Designing an antibody Fv against an AraC family regulator

The target is an AraC family transcriptional regulator from Desulfosporosinus sp. I2, possibly one domain of it.

Target sequence: MSKYSLIRQFENSLGLSPHQYIINLRVNYAKNLLKGNKSISEIAVESAFYDQSHFIKCFKEYTGVTPKKYKN

Starting heavy (HC) and light (LC) chains, each numbered sequentially: VH: QVQLQQSRAELARPGASVKMSCKASGYTFTDYFMQWVKQRPGQALEWIGYILPKKGITKNNQKFKDKATLTADKSSSTAYMQLSSLTSDDSAVYYCARVDAYHDYWGQGTTLTVSS VL: DIVLTQSPAILSVTPGDSVSLSCRASQSISSYLHWYQQRSHESPRLLITYAGSPLSGIPSRFSGNGSGTDFTLNINSVETEDFGMYFCQQTFVLPATFGGGTKLEIK

Structure prediction before any mutation:
Amino acid sequence: MSKYSLIRQFENSLGLSPHQYIINLRVNYAKNLLKGNKSISEIAVESAFYDQSHFIKCFKEYTGVTPKKYKN
Amino acid sequence: QVQLQQSRAELARPGASVKMSCKASGYTFTDYFMQWVKQRPGQALEWIGYILPKKGITKNNQKFKDKATLTADKSSSTAYMQLSSLTSDDSAVYYCARVDAYHDYWGQGTTLTVSS
Amino acid sequence: DIVLTQSPAILSVTPGDSVSLSCRASQSISSYLHWYQQRSHESPRLLITYAGSPLSGIPSRFSGNGSGTDFTLNINSVETEDFGMYFCQQTFVLPATFGGGTKLEIK
């Protein structure tokens, strides 16, 4: 199965664009980093967000809670 | 009062390198991302990348991966961008900026002219 | 990379006219779309964040709307200081690309 065929199936099943899918992966990666000692700003960079505010907003939209609340 | 003061205009030859600076004042330099943006004359803005000065962590637009190197000196509250292997396509105004949901702060721009 | 297409490229108006500037994304960017103004020989100035949230001090004649792929900047009753370039930027995924711009010029 080609990469493009899998992406089309994913989009059709979940209603996500390829970029939204990448954001979901980055939020999930950030969840793992939140278990450690890194600051919120460091996690934003390592998860490839534009800045800390964007990370917080996107994380909350995806998970329903802020990164700070999730960490606690 | 937040200010971003950029270094003066540069004139360079093809193949050279230049390093321009952005000195921050009026806020805690290490706590905020510093963005860098390119604008060729009469053209759109291009996002180059950013640095988080606290740890020196960067993200670059892949287009600029081998062109631009972002660094910061925490002791002087100064961000730097080095452009290497210059060509005429690098002739542009370069801005540093700190942007968030409530405020945007921009340097005045540094003009680079690359000519033989 | 996400492509932002701004239209029209040039918009010629008389002060007092009301106008709408369009920004269309090649893929959904939710509401992660921001509007900048740039007057001749000046640094960019952020007007609207997250599609519809003006920064403090931005005149009320500026408003934004949209979500997903289609976004609009509205200027109700253009004033002489409003002429210049307008750029949209997305910050949903890196690289944080800009649109090509719309020039707002006096008719």

All structures and outcomes here come from computation rather than measurement.

Problem: Is complex formation favoured or disfavoured by LC Y32W with LC F92M?

Solution: Disfavoured, by prediction. In the starting design, LC Tyr32 lies against target His54, Lys57, Cys58 and Glu61, hydrogen bonding to Glu61 and the Cys58 backbone. LC Phe92 covers target His19 and Ile23. The mutant cannot be placed reliably, but losing either the tyrosine hydroxyl or the phenyl ring could matter.

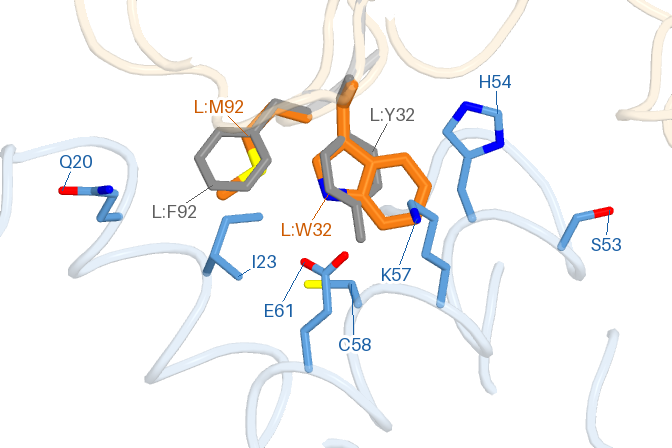
LC Y32W and F92M on the starting pose near target Ile23, His54 and Glu61, with old side chains gray, new ones orange and target residues blue. These views use one predicted model apiece and draw its polar contacts as dashes; some don't hold up in repeat predictions, and the text doesn't count them.

Problem: Before I order HC K55N, does it hurt binding?

Solution: No, it is predicted to help greatly, and this mutant becomes the incumbent. HC Lys55 rested against target Glu42, whereas asparagine only grazes Glu42, Val45 and Glu46. HC Lys54 now meets target Glu42, and HC Phe33 reaches target Ala44. The shorter, neutral side chain may let its neighbours settle against this helix.

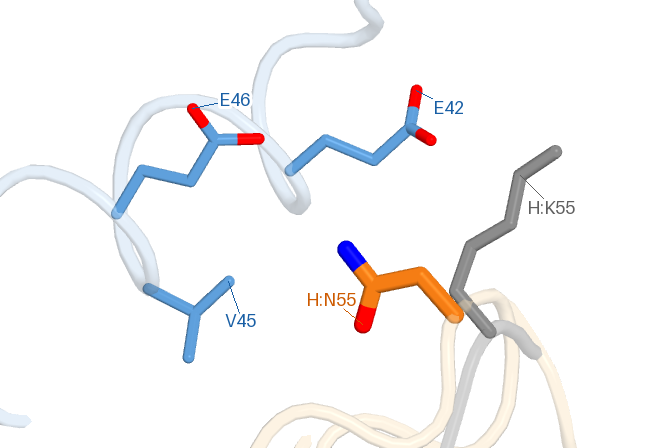
HC K55N beside target Glu42, Val45 and Glu46.

Problem: Is LC Y32R with LC A96D an improvement or a regression?

Solution: A large predicted regression. LC Tyr32 contacted target His54, Lys57 and Glu61, and LC Ala96 touched target Tyr50. No dependable structure emerges, though arginine near a lysine or a carboxylate against an aromatic ring could each be costly.

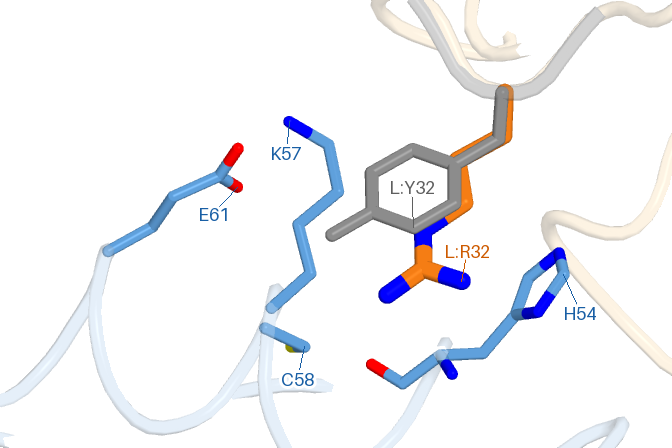
LC Y32R on the incumbent's pose, near target His54, Lys57 and Glu61.

Problem: I'm worried HC I57L might wreck binding. Should I be?

Solution: No, predicted binding hardly moves, and the incumbent stays. Leucine keeps isoleucine's hydrophobic contact with target Val45 but leaves Glu46. HC Asn55 gains a hydrogen bond to target Glu42 and LC Phe92 meets target Gln20, while the recently gained HC Phe33 and Lys54 contacts disappear. The exchange seems even.

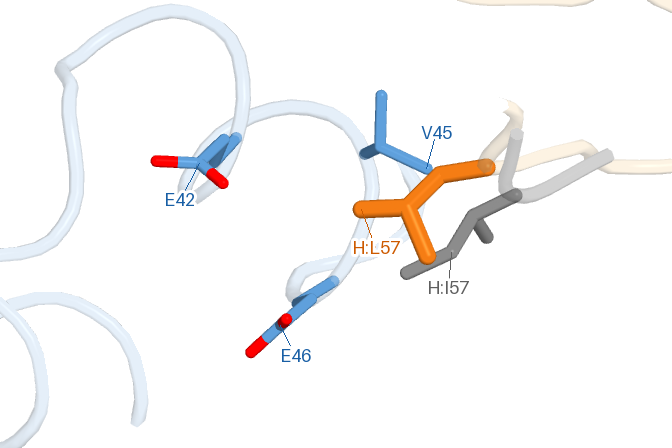
HC I57L beside target Glu42, Val45 and Glu46.

Problem: Do HC L52F and LC Y32S together favour or disfavour the complex?

Solution: They are predicted to disfavour it strongly. HC Leu52 fitted against target Ser41, Glu42 and Val45, where phenylalanine may be too bulky. Serine at LC 32 is probably too short to reach target Lys57 and Glu61 as tyrosine did. Without a trustworthy pose, both explanations are conjecture.

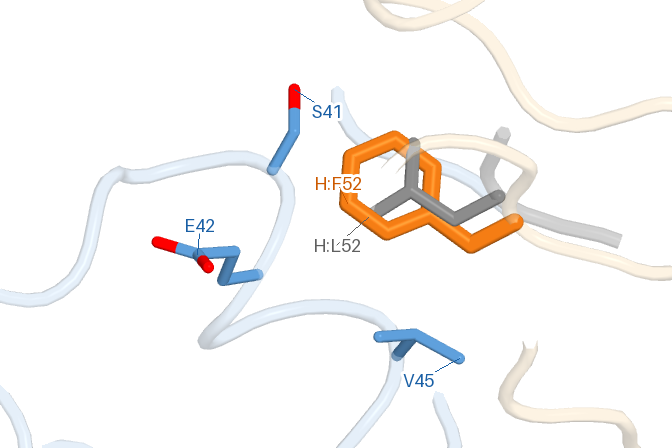
HC L52F beside target Ser41, Glu42 and Val45.

Problem: Before HC Q35L and LC L94E go on the order sheet, does the pair hurt binding?

Solution: Yes, predicted binding suffers badly. HC Gln35 hydrogen bonded to the backbone of target Tyr50, and LC Leu94 lay against target Ala48 and Tyr50. The mutant's placement is uncertain, but it removes a bonding amide and puts charge at a hydrophobic contact, either of which could hurt.

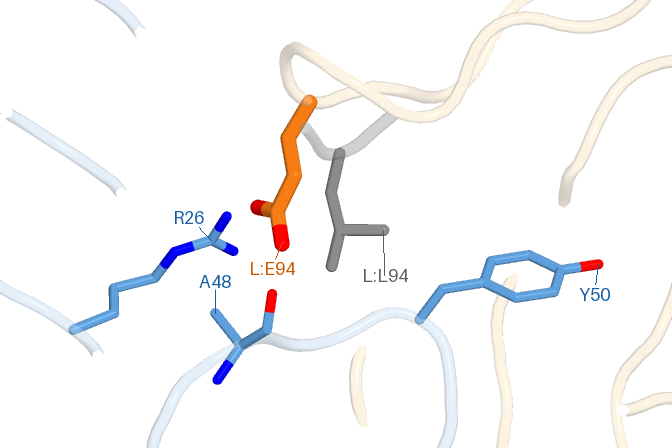
LC L94E on the incumbent's pose, near target Arg26, Ala48 and Tyr50.

Problem: Is LC Y32E alone an improvement or a regression over the incumbent?

Solution: A predicted regression. Glutamate only brushes target His54, giving up tyrosine's packing there and on Lys57, along with its hydrogen bond to Glu61. LC Thr91 also stops packing against target His54. New backbone hydrogen bonds from HC Asp31 and Ala101 to target Gln52 and Ser53 apparently fail to compensate.

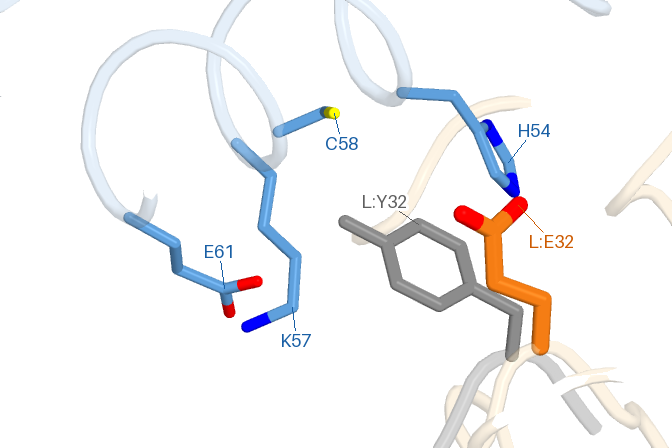
LC Y32E beside target His54, Lys57 and Glu61.

Problem: Should I worry that HC D100Y with LC S28D will spoil binding?

Solution: No, the pair is expected to enhance it, and both are carried forward. In the third HC binding loop, Asp100 skimmed target Asp51 and Ser53. Tyrosine lies against target Gln52 and Ser53, and the HC Ala101 backbone bonds to that serine. Added surface and less charge repulsion may help. LC 28 stays at the fringe of target His19, but neither substitution is tested alone.

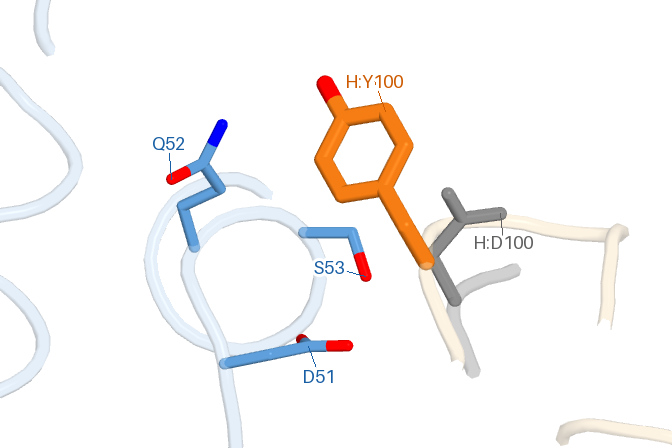
HC D100Y beside target Asp51, Gln52 and Ser53.

Problem: Is complex formation favoured or disfavoured by HC Y32S with HC N55S?

Solution: Disfavoured in the prediction. HC 32 loses its faint contact with target Gln52, while HC 55 withdraws from target Val45 and Glu46 and still grazes Glu42. Such marginal contacts do not clearly explain the decline.

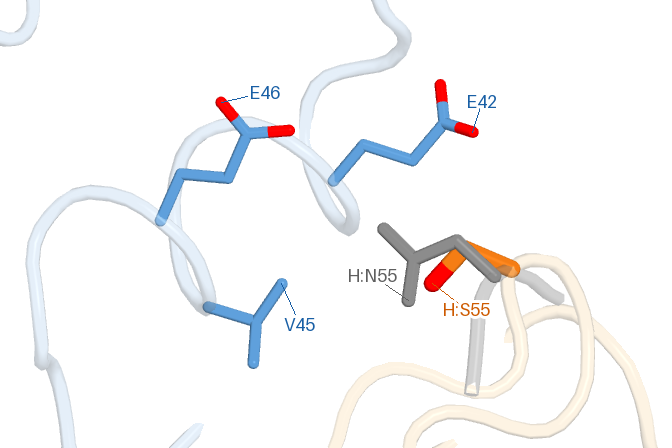
HC N55S beside target Glu42, Val45 and Glu46.

Problem: If I order HC V99T, HC Y100D and LC D28S together, will binding suffer?

Solution: No, the computed effect is essentially neutral, so the incumbent stands. HC 100 loses its packing on target Gln52 and Ser53, and LC 28 remains peripheral. HC Lys59 leaves target Val45, and the LC Phe92 backbone loses a bond to target Arg26. However, HC Thr99 hydrogen bonds to target Asp51, which valine scarcely reached, perhaps offsetting these losses.

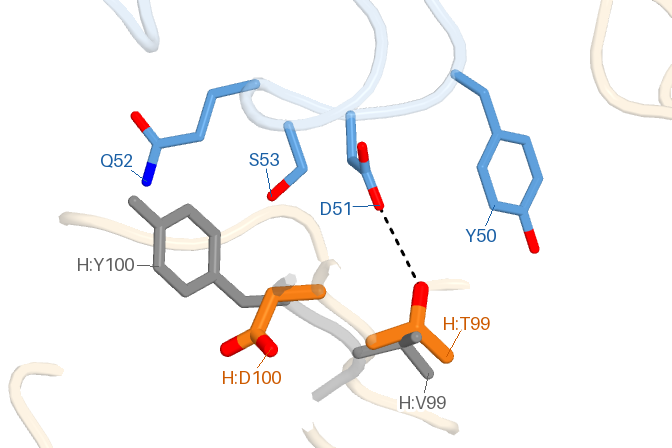
HC Y100D and V99T beside target Tyr50, Asp51, Gln52 and Ser53.

Problem: For binding, is HC K59P an improvement or a regression?

Solution: A severe predicted regression. HC Lys59 lay along target Val45 and Ala48, and the mutant has no convincing pose. Proline lacks both lysine's reach and a backbone NH, so it may remove that packing and distort the local fold.

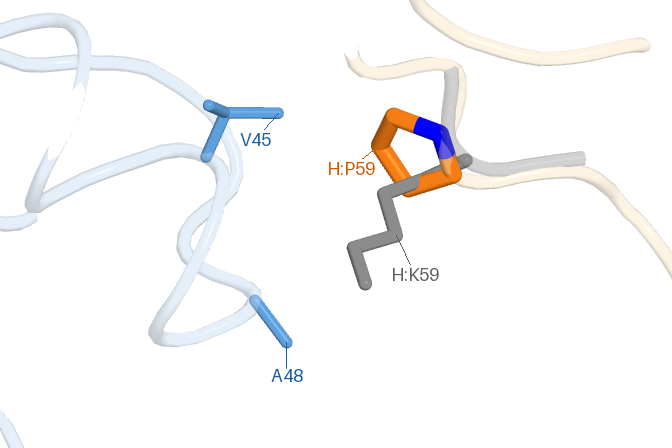
HC K59P on the incumbent's pose, near target Val45 and Ala48.

Problem: I'm worried about combining HC Y100H, LC Y32G and LC L94S. Should I be?

Solution: Yes, binding is predicted to worsen sharply. HC Tyr100 covered target Gln52 and Ser53, LC Tyr32 met the helix around target Lys57, and LC Leu94 touched target Ala48 and Tyr50. Shrinking all three probably sacrifices much packing, although the new contacts cannot be reliably modelled.

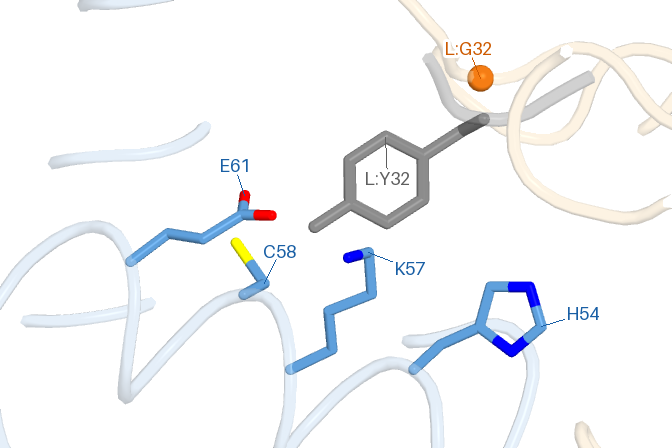
LC Y32G on the incumbent's pose, near target His54, Lys57 and Cys58.

Problem: Does HC D104G with LC Y32E favour or disfavour the complex?

Solution: It is predicted to disfavour it heavily. LC Glu32 puts negative charge near target Glu61, formerly tyrosine's hydrogen bond partner, so repulsion is plausible. LC His34 and Tyr50 lose their bonds to target His54, as does HC Lys54 to target Ser39. HC 104 has no lasting target contact before or after, so any contribution is probably indirect.

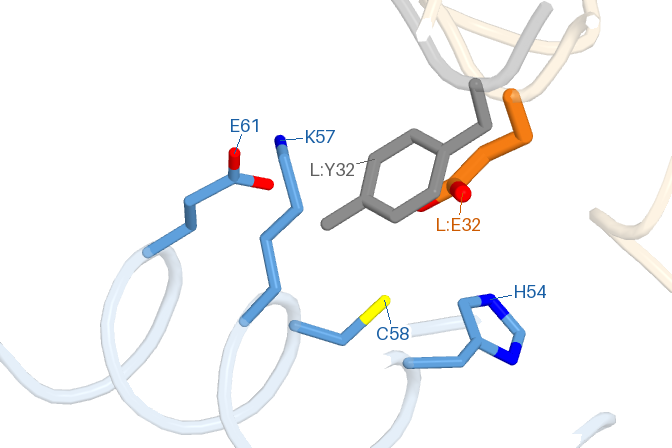
LC Y32E beside target His54, Lys57, Cys58 and Glu61.

Problem: Before I order HC I57L with LC S30G, does the pair hurt binding?

Solution: No, it is predicted to help, and this mutant becomes the incumbent. HC 57 keeps target Val45 and trades Glu46 for Glu42, to which HC Asn55 now bonds. LC 30, previously without steady contact, grazes target His19. LC Asp28 bonds to that histidine's backbone and LC Phe92 reaches target Ile22, though HC Phe33 and Lys54 lose contacts. Since HC I57L was neutral earlier, glycine's flexibility may be helping, but the background has also changed.

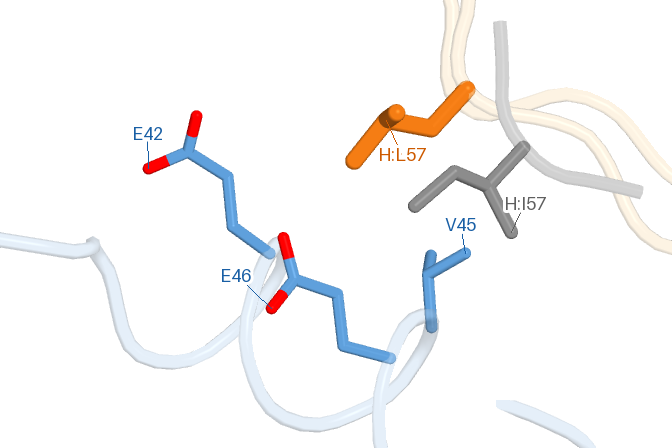
HC I57L beside target Glu42, Val45 and Glu46.

Problem: Is the mutant with HC P53M, LC Y32E and LC T91I an improvement or a regression?

Solution: A predicted improvement, and all three are kept. Where LC Tyr32 touched target His54 and Cys58, glutamate hydrogen bonds to target His19 and His54. LC Ile91 gives up threonine's bond to target His54 but still packs against it and target Tyr50. HC 53 has no steady target contact either way.

Elsewhere, HC Asp31 and Lys54 gain bonds to target Ser41 and Ser39, and LC Gln89 replaces HC Trp47 against target Tyr50. HC Tyr100 leaves target Gln52, and LC Asp28 loses its bond to target His19. Glutamate may suit this background because it finds histidine partners, but no single substitution can take the credit.

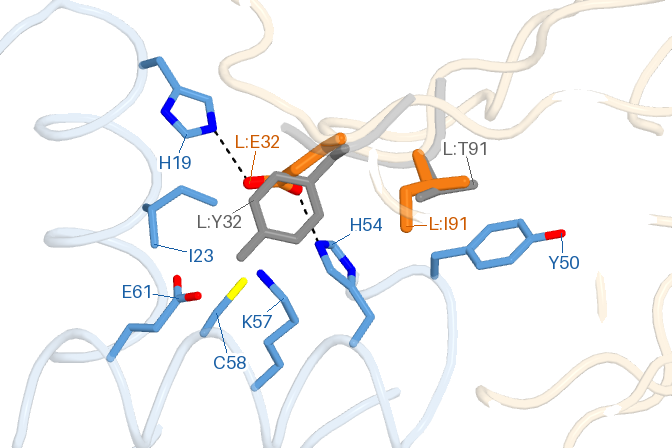
LC Y32E and T91I beside target His19, Tyr50, His54 and Glu61.

This mutant is the best overall and is predicted to bind far better than the start, with a confidently modelled interface. It carries HC P53M, K55N, I57L and D100Y, and LC S28D, S30G, Y32E and T91I.

Final sequences: VH: QVQLQQSRAELARPGASVKMSCKASGYTFTDYFMQWVKQRPGQALEWIGYILMKNGLTKNNQKFKDKATLTADKSSSTAYMQLSSLTSDDSAVYYCARVYAYHDYWGQGTTLTVSS VL: DIVLTQSPAILSVTPGDSVSLSCRASQDIGSELHWYQQRSHESPRLLITYAGSPLSGIPSRFSGNGSGTDFTLNINSVETEDFGMYFCQQIFVLPATFGGGTKLEIK

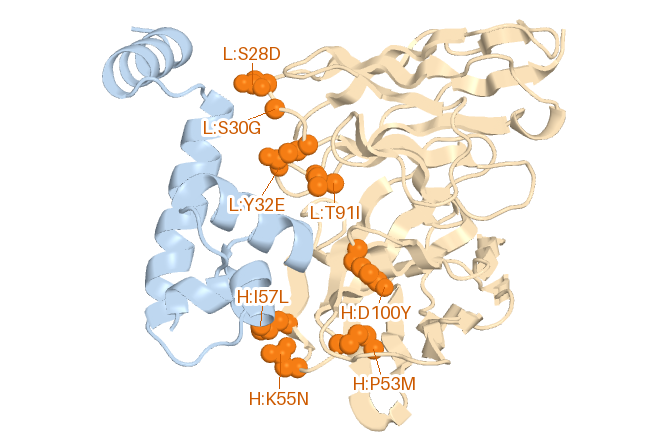
The final complex, with the target pale blue, the binder pale orange and side chains that differ from the start as orange spheres.

The predictions favour a binder that surrounds target Tyr50 with uncharged side chains: aromatic HC Phe33 and Tyr50, aliphatic LC Ile91, Leu94 and Ala96, and the hydrogen bonding amides of HC Gln35 and LC Gln89. Along the helix bearing target Glu42 and Val45, they favour leucine at HC 52, leucine or isoleucine at HC 57, lysine at HC 59 and asparagine at HC 55, the only substitution to bring a gain when made alone.

LC Phe92 supplies a ring against target His19, Ile22 and Ile23. Near target Asp51 and Ser53, packing from HC Tyr100 or a hydrogen bond from HC Thr99 appears workable. LC 32 depends on context: tyrosine is the safer choice, and glutamate is favoured only alongside HC P53M and LC T91I, where it bridges target His19 and His54.

The predictions argue against proline at HC 59. Less certainly, because the substitutions came in combinations, they also discourage acids at LC 94 and 96, extra bulk at HC 52, tiny residues at LC 32 and negative charge close to target Glu61.